# Minibinder substitutions against an SRPBCC domain-containing protein

The target is an SRPBCC domain-containing protein from Saprospiraceae.

Target sequence: MEIIKRLSENPILIAVQVFVRSPIENVWEHWTLPEHIMQWNNASPDWHTTSAKNDLKDGGKFNYRMEAKDGSFGFDFSGVYSYVAYEKAINYTMDDGRTCEIDFQSNGEGILITQRFEAEEENTLELQKFGWQAIMDNFKNYSESSQ

Starting binder: MKLLRLPFVPVDENTPREKTEKELKEWEDFLPAVRANLESHPNPTKAAKIQYMMVTARVDYLKQQLQ

In silico complex, binder last:
């Protein structure tokens, strides 16, 4: 199969970020385990993730089924991990060929999580940043409230 | 193919309410077109599928800001 869905030869990167006031071991667990992912991986309360599969290792695959709660629509968010460093970094390639790099930085007060992903060309940069940041904000709330 | 270029206004305590109301109206008016595009296309792109989620999320967010 040719990689026809490469969206740009000079990709624009979008960064989204949160600071989570929780220990790295909890943040990592909340970010990576399917039962947690299903609780926070939505951009608004009208959506939910109904299944999550996550083979978290170099070359492993993930698949999150994301659906509107009213049943009107859904889609899969999936990809392949290119690099996983326990409690430090997760890099992956989405099924459309775009990359995302995630780093987890501790400063003793909490964990700064930064995602830098390639923008696609069908949606505006602003809408993409909003959507990814909304999920990050939801993760922060979930992780800080879970214990 | 490209998303309609609607205004995207950062919302904070200094944002005039009328700007938020205008943006919300524009996104709400756009939603039927997003749905129609998905329903009429036999193989919508992943970006088109995600667009629906992101627009609904923006609508929800703006409504929350106006409560």

Every structure and every effect on binding described here is a computational prediction, not a measurement.

## The rim near target E122 and D76

The first variant is K2L, and relative to the starting design, predicted binding deteriorates sharply. K2 sits in the binder's N-terminal loop and only grazes the target's E122. With leucine there, no reliable bound pose emerges. A lysine may suit this acidic neighborhood better than a hydrophobic residue, but so faint a contact does not explain so large a drop. The starting design remains the incumbent, meaning the best so far.

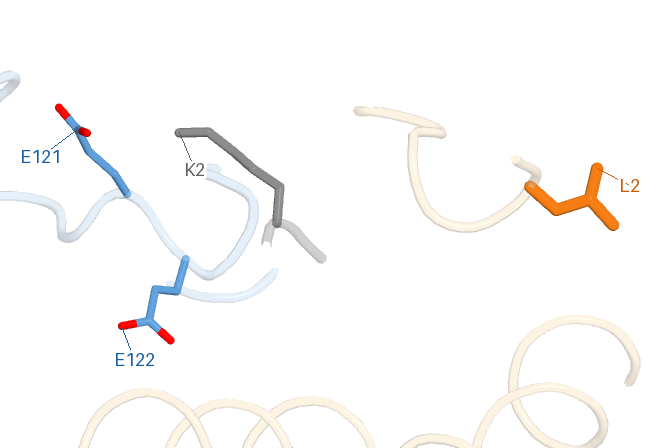
K2L near target E121 and E122, laid onto the starting pose, with the old side chain in gray, the new one in orange and target residues in blue. Dashes in these pictures mark polar contacts in a single prediction; the discussion ignores those that don't recur across predictions.

With K46Q, the modelled interaction is reinforced. K46, at the start of binder helix 2, hydrogen-bonds to the backbone of target D76 and forms a salt bridge with target D95. Glutamine keeps the hydrogen bond and gives up the salt bridge, while binder L3 loses its packing against target N123. These changes do not account for the gain, though they suggest the salt bridge is dispensable here. K46Q becomes the incumbent.

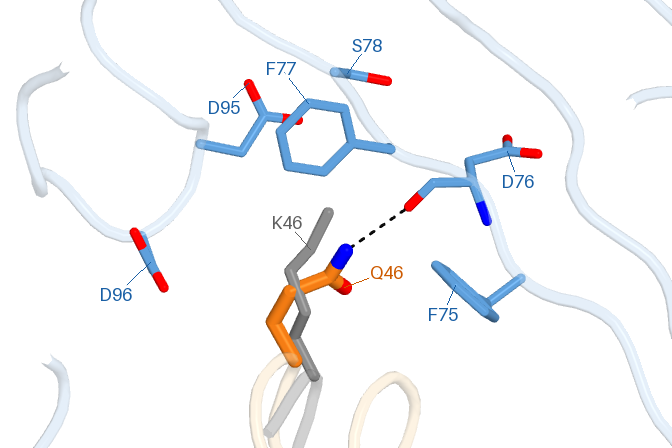
K46Q with target F75, D76 and D95 among the residues shown.

The A48V variant is predicted to be a worse binder than the incumbent. A48, in helix 2, lies just within reach of target E122, and valine packs against it properly. However, binder T45 loses both its hydrogen bond and its packing with E122, and Q46 loses its bond to the target's D76 backbone. The branched side chain probably nudges the start of the helix out of place, so A48 stays.

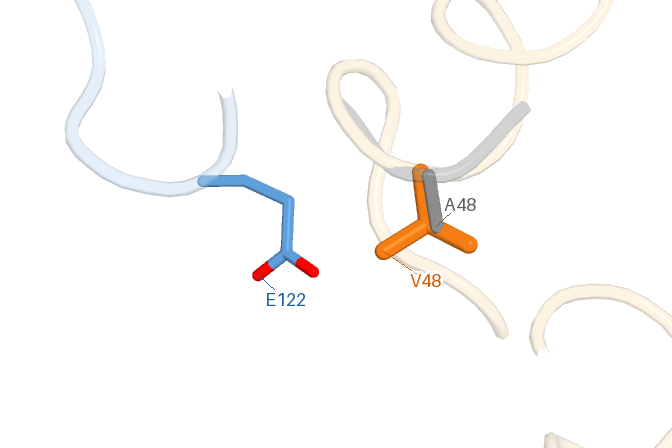
A48V beside target E122.

## Helix 2 against target W47, F73 and F75

Next is Y52F, for which predicted binding falls far below the incumbent's. Y52, in helix 2, rests against target W47 and F73 and hydrogen-bonds to target S72. Phenylalanine removes only the hydroxyl, yet the variant has no dependable pose. The ring's polar tip may suit this edge of the aromatic patch, although that does not establish that the S72 bond itself is required. The tyrosine is kept.

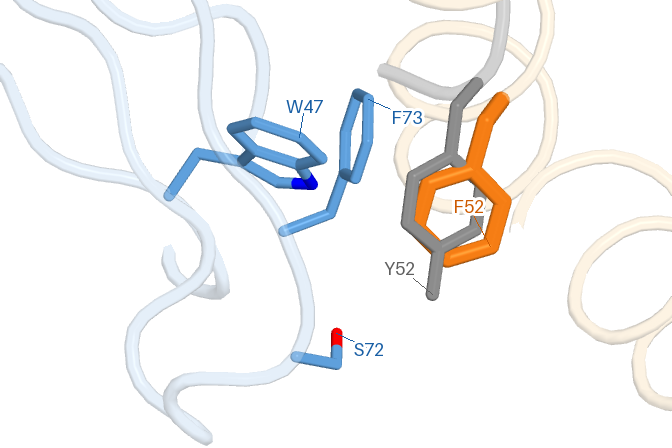
Y52F with target W47, S72 and F73.

When K49W and T56I are made together, the computed interaction is badly undermined. Both sit in helix 2, where K49 lays its long side chain across target F73 and F75, and T56 hydrogen-bonds to target W47. The variant cannot be placed on the target with confidence. Tryptophan adds considerable bulk and isoleucine removes a hydroxyl, but this pair alone cannot tell us which matters. Neither is carried forward.

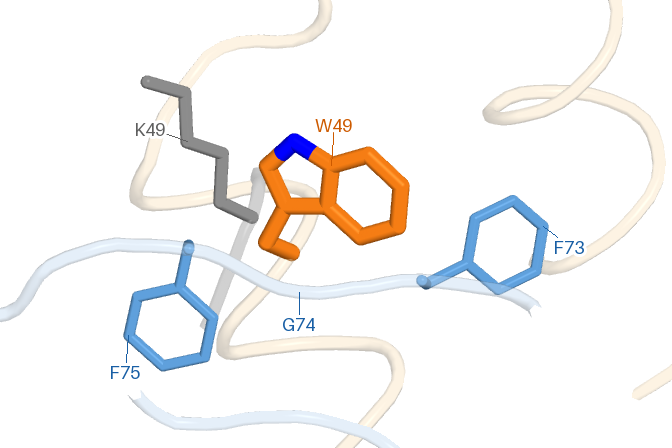
The K49W substitution beside target F73, G74 and F75.

T56I on its own is also predicted to bind far worse than the incumbent, again without a trustworthy pose. It is therefore enough to account for the previous result, which leaves the effect of K49W unknown. Isoleucine is branched like threonine, but it is larger and cannot hydrogen-bond to target W47. With the target's S44 and D46 also nearby, I infer that this spot prefers a small polar side chain. T56 stays.

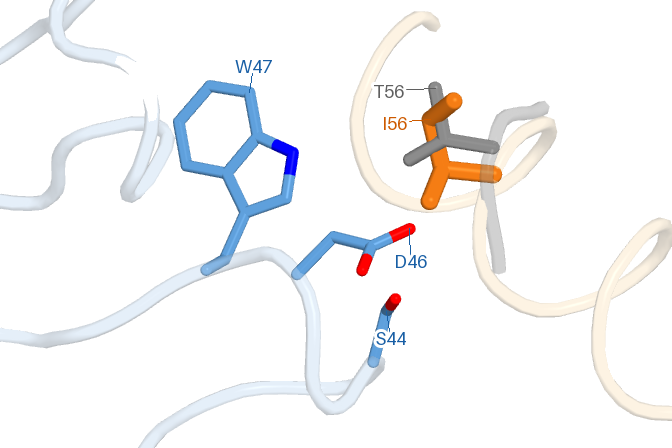
T56I with target S44, D46 and W47.

For A47L plus M53F, both in helix 2, predicted binding drops steeply. Binder A47 fits against target E120 and E122, and its backbone hydrogen-bonds to target N123. Leucine retains only the E122 contact. Binder M53 lies among target A43, W47, M66 and F75, and phenylalanine keeps all of these while also reaching target I135.

Elsewhere, binder L3 regains target N123, but T45 lets go of target E122 and Y52 loses its bond to target S72. The extra bulk may lever the helix away from its polar partners, though neither substitution can be blamed individually. The incumbent is unchanged.

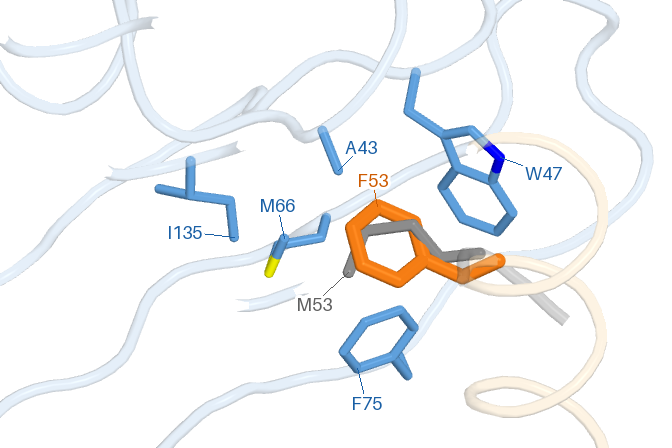
The M53F substitution among target A43, W47, M66, F75 and I135.

## Around target L127 and the neighboring pocket

With W27F, the modelled interaction is essentially undisturbed. W27, in binder helix 1, packs against target L127, whereas the smaller phenylalanine hardly reaches it. That contact apparently contributes little, at least while an aromatic ring remains in place. With nothing gained, the incumbent keeps W27.

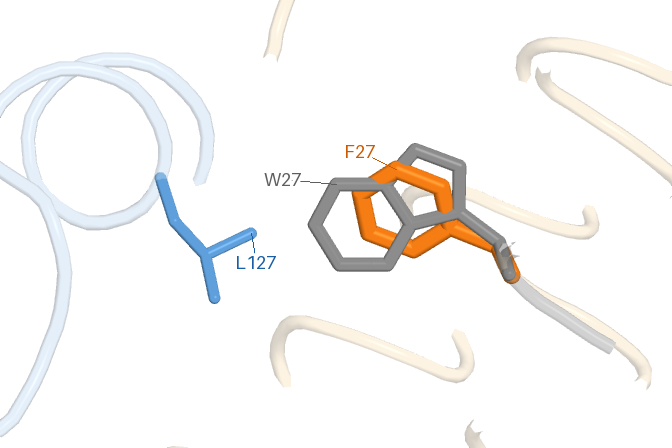
W27F next to target L127.

The variant combining Q46K and M53Q is predicted to be a much worse binder than the incumbent. Before the change, binder Q46 bonds to the target's D76 backbone and M53 occupies the pocket formed by target A43, W47, M66 and F75. Afterward there is no convincing pose. Since lysine at 46 was compatible with the starting complex, the likelier culprit is glutamine's polar amide in a hydrophobic pocket, although it is not tested alone. Both are dropped.

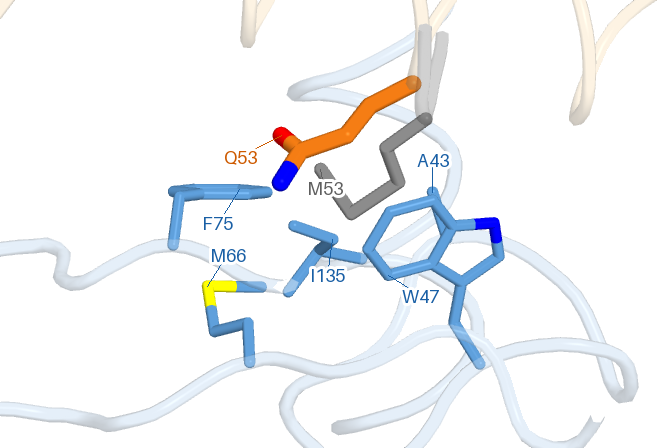
M53Q laid onto the incumbent's pose, with target A43, W47, M66, F75 and I135.

With M53I and M54V together, predicted binding deteriorates severely. These adjacent helix 2 methionines reach different surfaces: M53 enters the pocket by target W47 and F75, while M54 covers target N123, L127 and G131. The variant yields no reliable complex. Both replacements are shorter and branch close to the backbone, so they plausibly lack methionine's reach and flexibility. Their effects cannot be separated, and neither is kept.

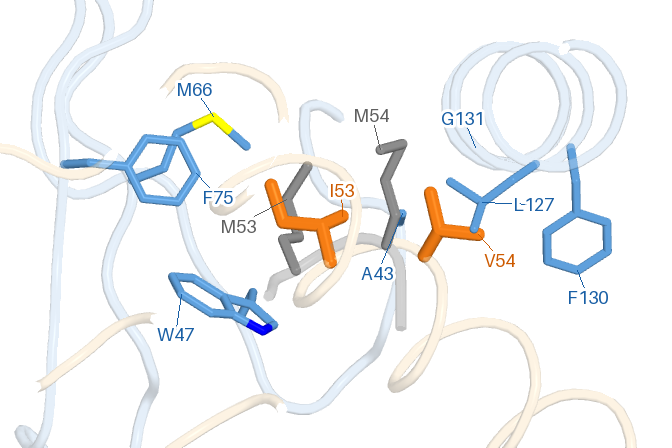
M53I and M54V with target residues including W47, M66, F75, L127 and G131.

V55W is expected to weaken the interaction greatly. V55, in helix 2, only brushes target L127, and with tryptophan no bound arrangement is credible. A light contact need not mean there is space to fill. The large ring might crowd the target or the binder's own core, but the contacts do not settle this. V55 stays.

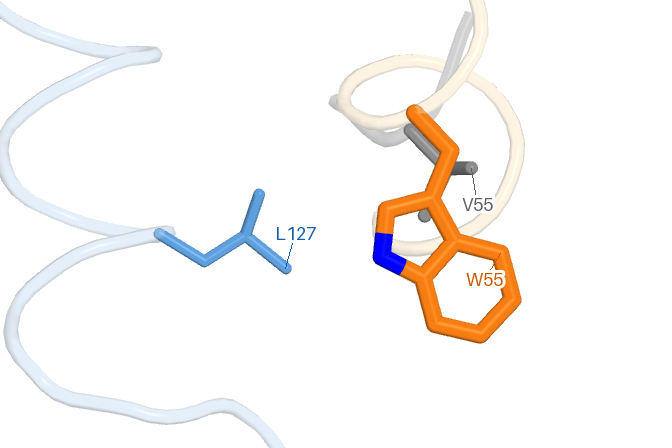
V55W near target L127.

## Target F130, W132 and the F73 edge

The R58Q variant is predicted to bind better than the incumbent. Position 58, late in helix 2, packs against target F130 as either arginine or glutamine, so the visible changes lie elsewhere. Binder R5 gains hydrogen bonds to the backbones of target E121 and E122. Binder T56 exchanges its bond to target W47 for packing against target D46, so that particular bond is evidently not essential.

A shorter, neutral side chain may sit more comfortably beside F130 and let the binder settle slightly differently. R58Q joins K46Q in the incumbent.

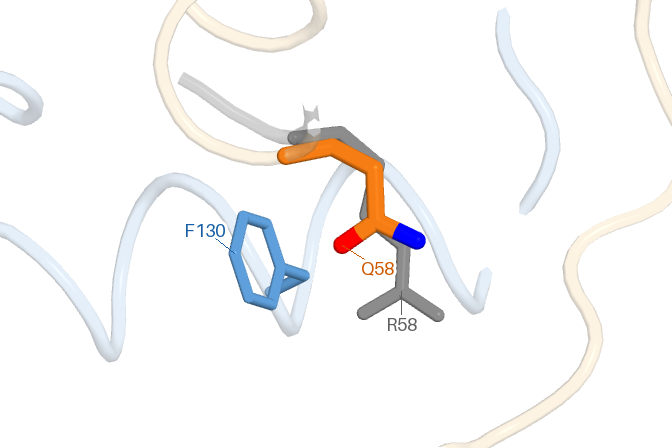
R58Q against target F130.

For K49F, predicted binding stays about level with the incumbent's. Phenylalanine lies on target F73 and F75, just as lysine does. Binder R35 and E39 pick up contacts with target F73, and R5 with target T124. Meanwhile, binder A47 loses target E120, T56 loses target D46, and Y52 loses its bond to target S72.

The gains and losses seem to cancel, and lysine's hydrocarbon stretch may already supply the packing needed here. Losing the S72 bond at no net cost also suggests that it is not the whole explanation for Y52F. K49 is retained.

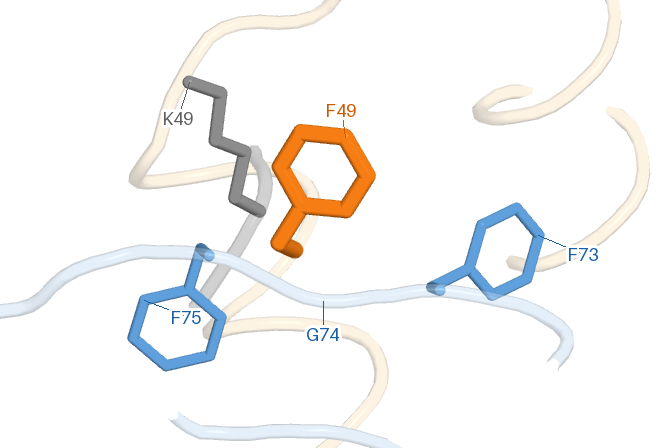
K49F with target F73, G74 and F75.

With Q46K and M54F combined, the computed interaction is strengthened. The restored K46 keeps the bond to the target's D76 backbone, recovers the salt bridge with target D95 and packs on target F75. At binder position 54, phenylalanine holds on to target L127 and G131, gives up N123, and extends to A43, Q128 and W132.

Around them, binder K49 bonds to the backbone of target G74, E39 meets target F73 and R5 meets target T124. Binder R5 loses its bond to target E121, while F8 and T45 lose packing on target L127 and E122, respectively. A flat ring filling the space beside G131, which has no side chain, is an appealing explanation, but neither substitution is isolated in this background. Both enter the incumbent.

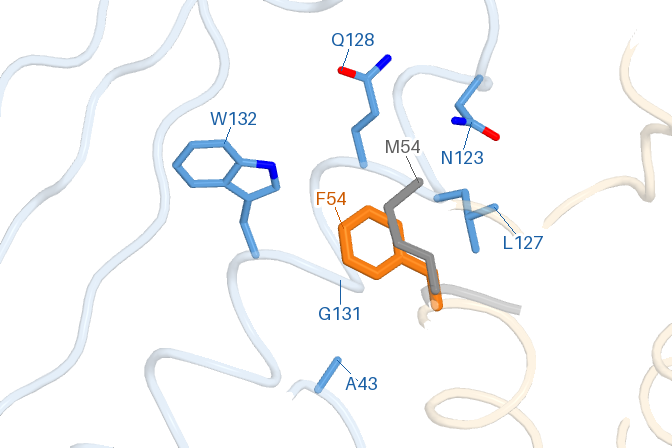
The M54F substitution with target A43, N123, L127, Q128, G131 and W132.

The variant with Q51N and F54N is predicted to be a far worse binder than the incumbent. Binder Q51, in helix 2, has only marginal contact with target N123 and L127, and asparagine packs closer to N123. At 54, asparagine still touches target L127 and G131 but no longer reaches A43, Q128 or W132. Binder W27 also loses target L127, while T45 regains packing on target E122. Replacing a large hydrophobic ring with a small amide is the probable cause, though Q51N may contribute. Neither is adopted.

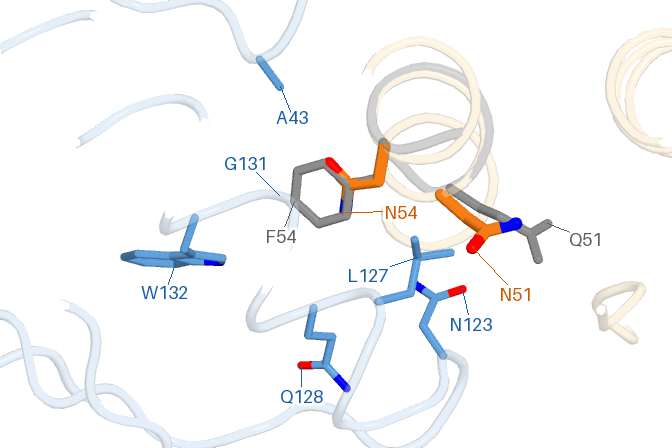
Q51N and F54N with target A43, N123, L127, Q128, G131 and W132.

With E39K, predicted binding remains much the same. This helix 1 position touches target F73 as either glutamate or lysine, and binder T56 gains packing against target D46. Reversing the charge makes little difference, which suggests that the contact relies on the hydrocarbon portion of the side chain. The incumbent keeps E39.

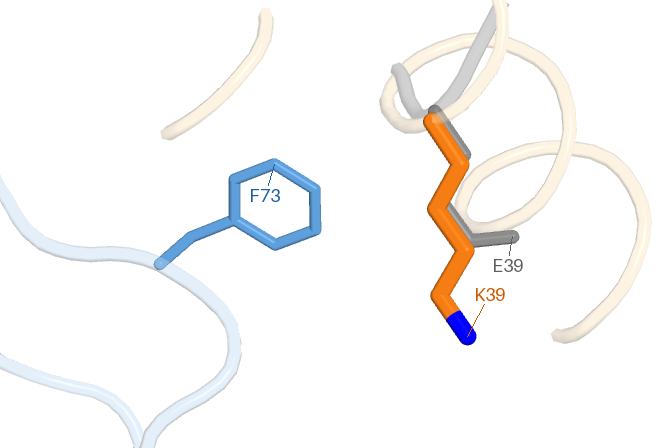
E39K beside target F73.

## What this target wants from a binder

The best design overall is the incumbent produced by Q46K and M54F. Because position 46 has returned to lysine, it differs from the start only by M54F and R58Q. It is predicted to bind far better than the starting design, with a confidently modelled interface.

Final binder: MKLLRLPFVPVDENTPREKTEKELKEWEDFLPAVRANLESHPNPTKAAKIQYMFVTAQVDYLKQQLQ

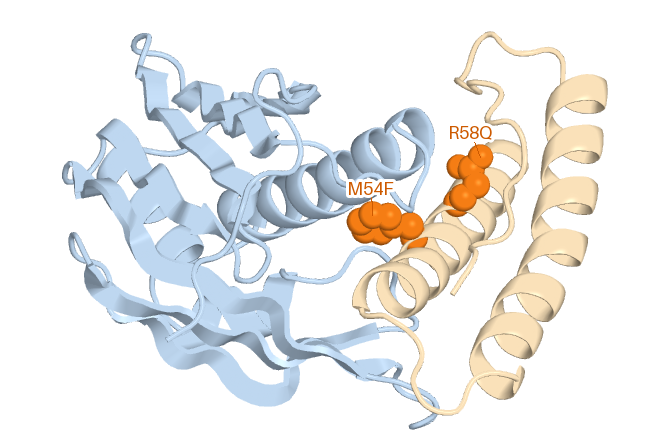
The final complex, with the target in pale blue, the binder in pale orange and the side chains that differ from the start as orange spheres.

The predictions favor an interface carried by binder helix 2, with a hydrophobic center. Flexible M53 occupies the pocket of target A43, W47, M66 and F75, while aromatic F54 spans target L127, G131 and W132. Y52 and I50 cover the target's adjoining aromatic residues. At 58, neutral glutamine is preferred to arginine beside target F130, which binder F8, A57 and Y61 also contact.

Around that center, the models favor tyrosine's hydroxyl at 52, a small polar residue at 56, and alanines at 47 and 48, where the binder approaches the target's E122 loop. Position 46 can reach the target's D76 backbone with either lysine or glutamine. There is more latitude at 27, 39 and 49, where W27F, E39K and K49F each leave predicted binding about the same.

The predictions argue against removing the hydroxyl at 52 or 56, replacing K2 with leucine, or adding bulk at 48 or 55. They also discourage polar or short, branched residues at 53 and 54, and the larger A47L and M53F pair, although that evidence comes entirely from paired substitutions.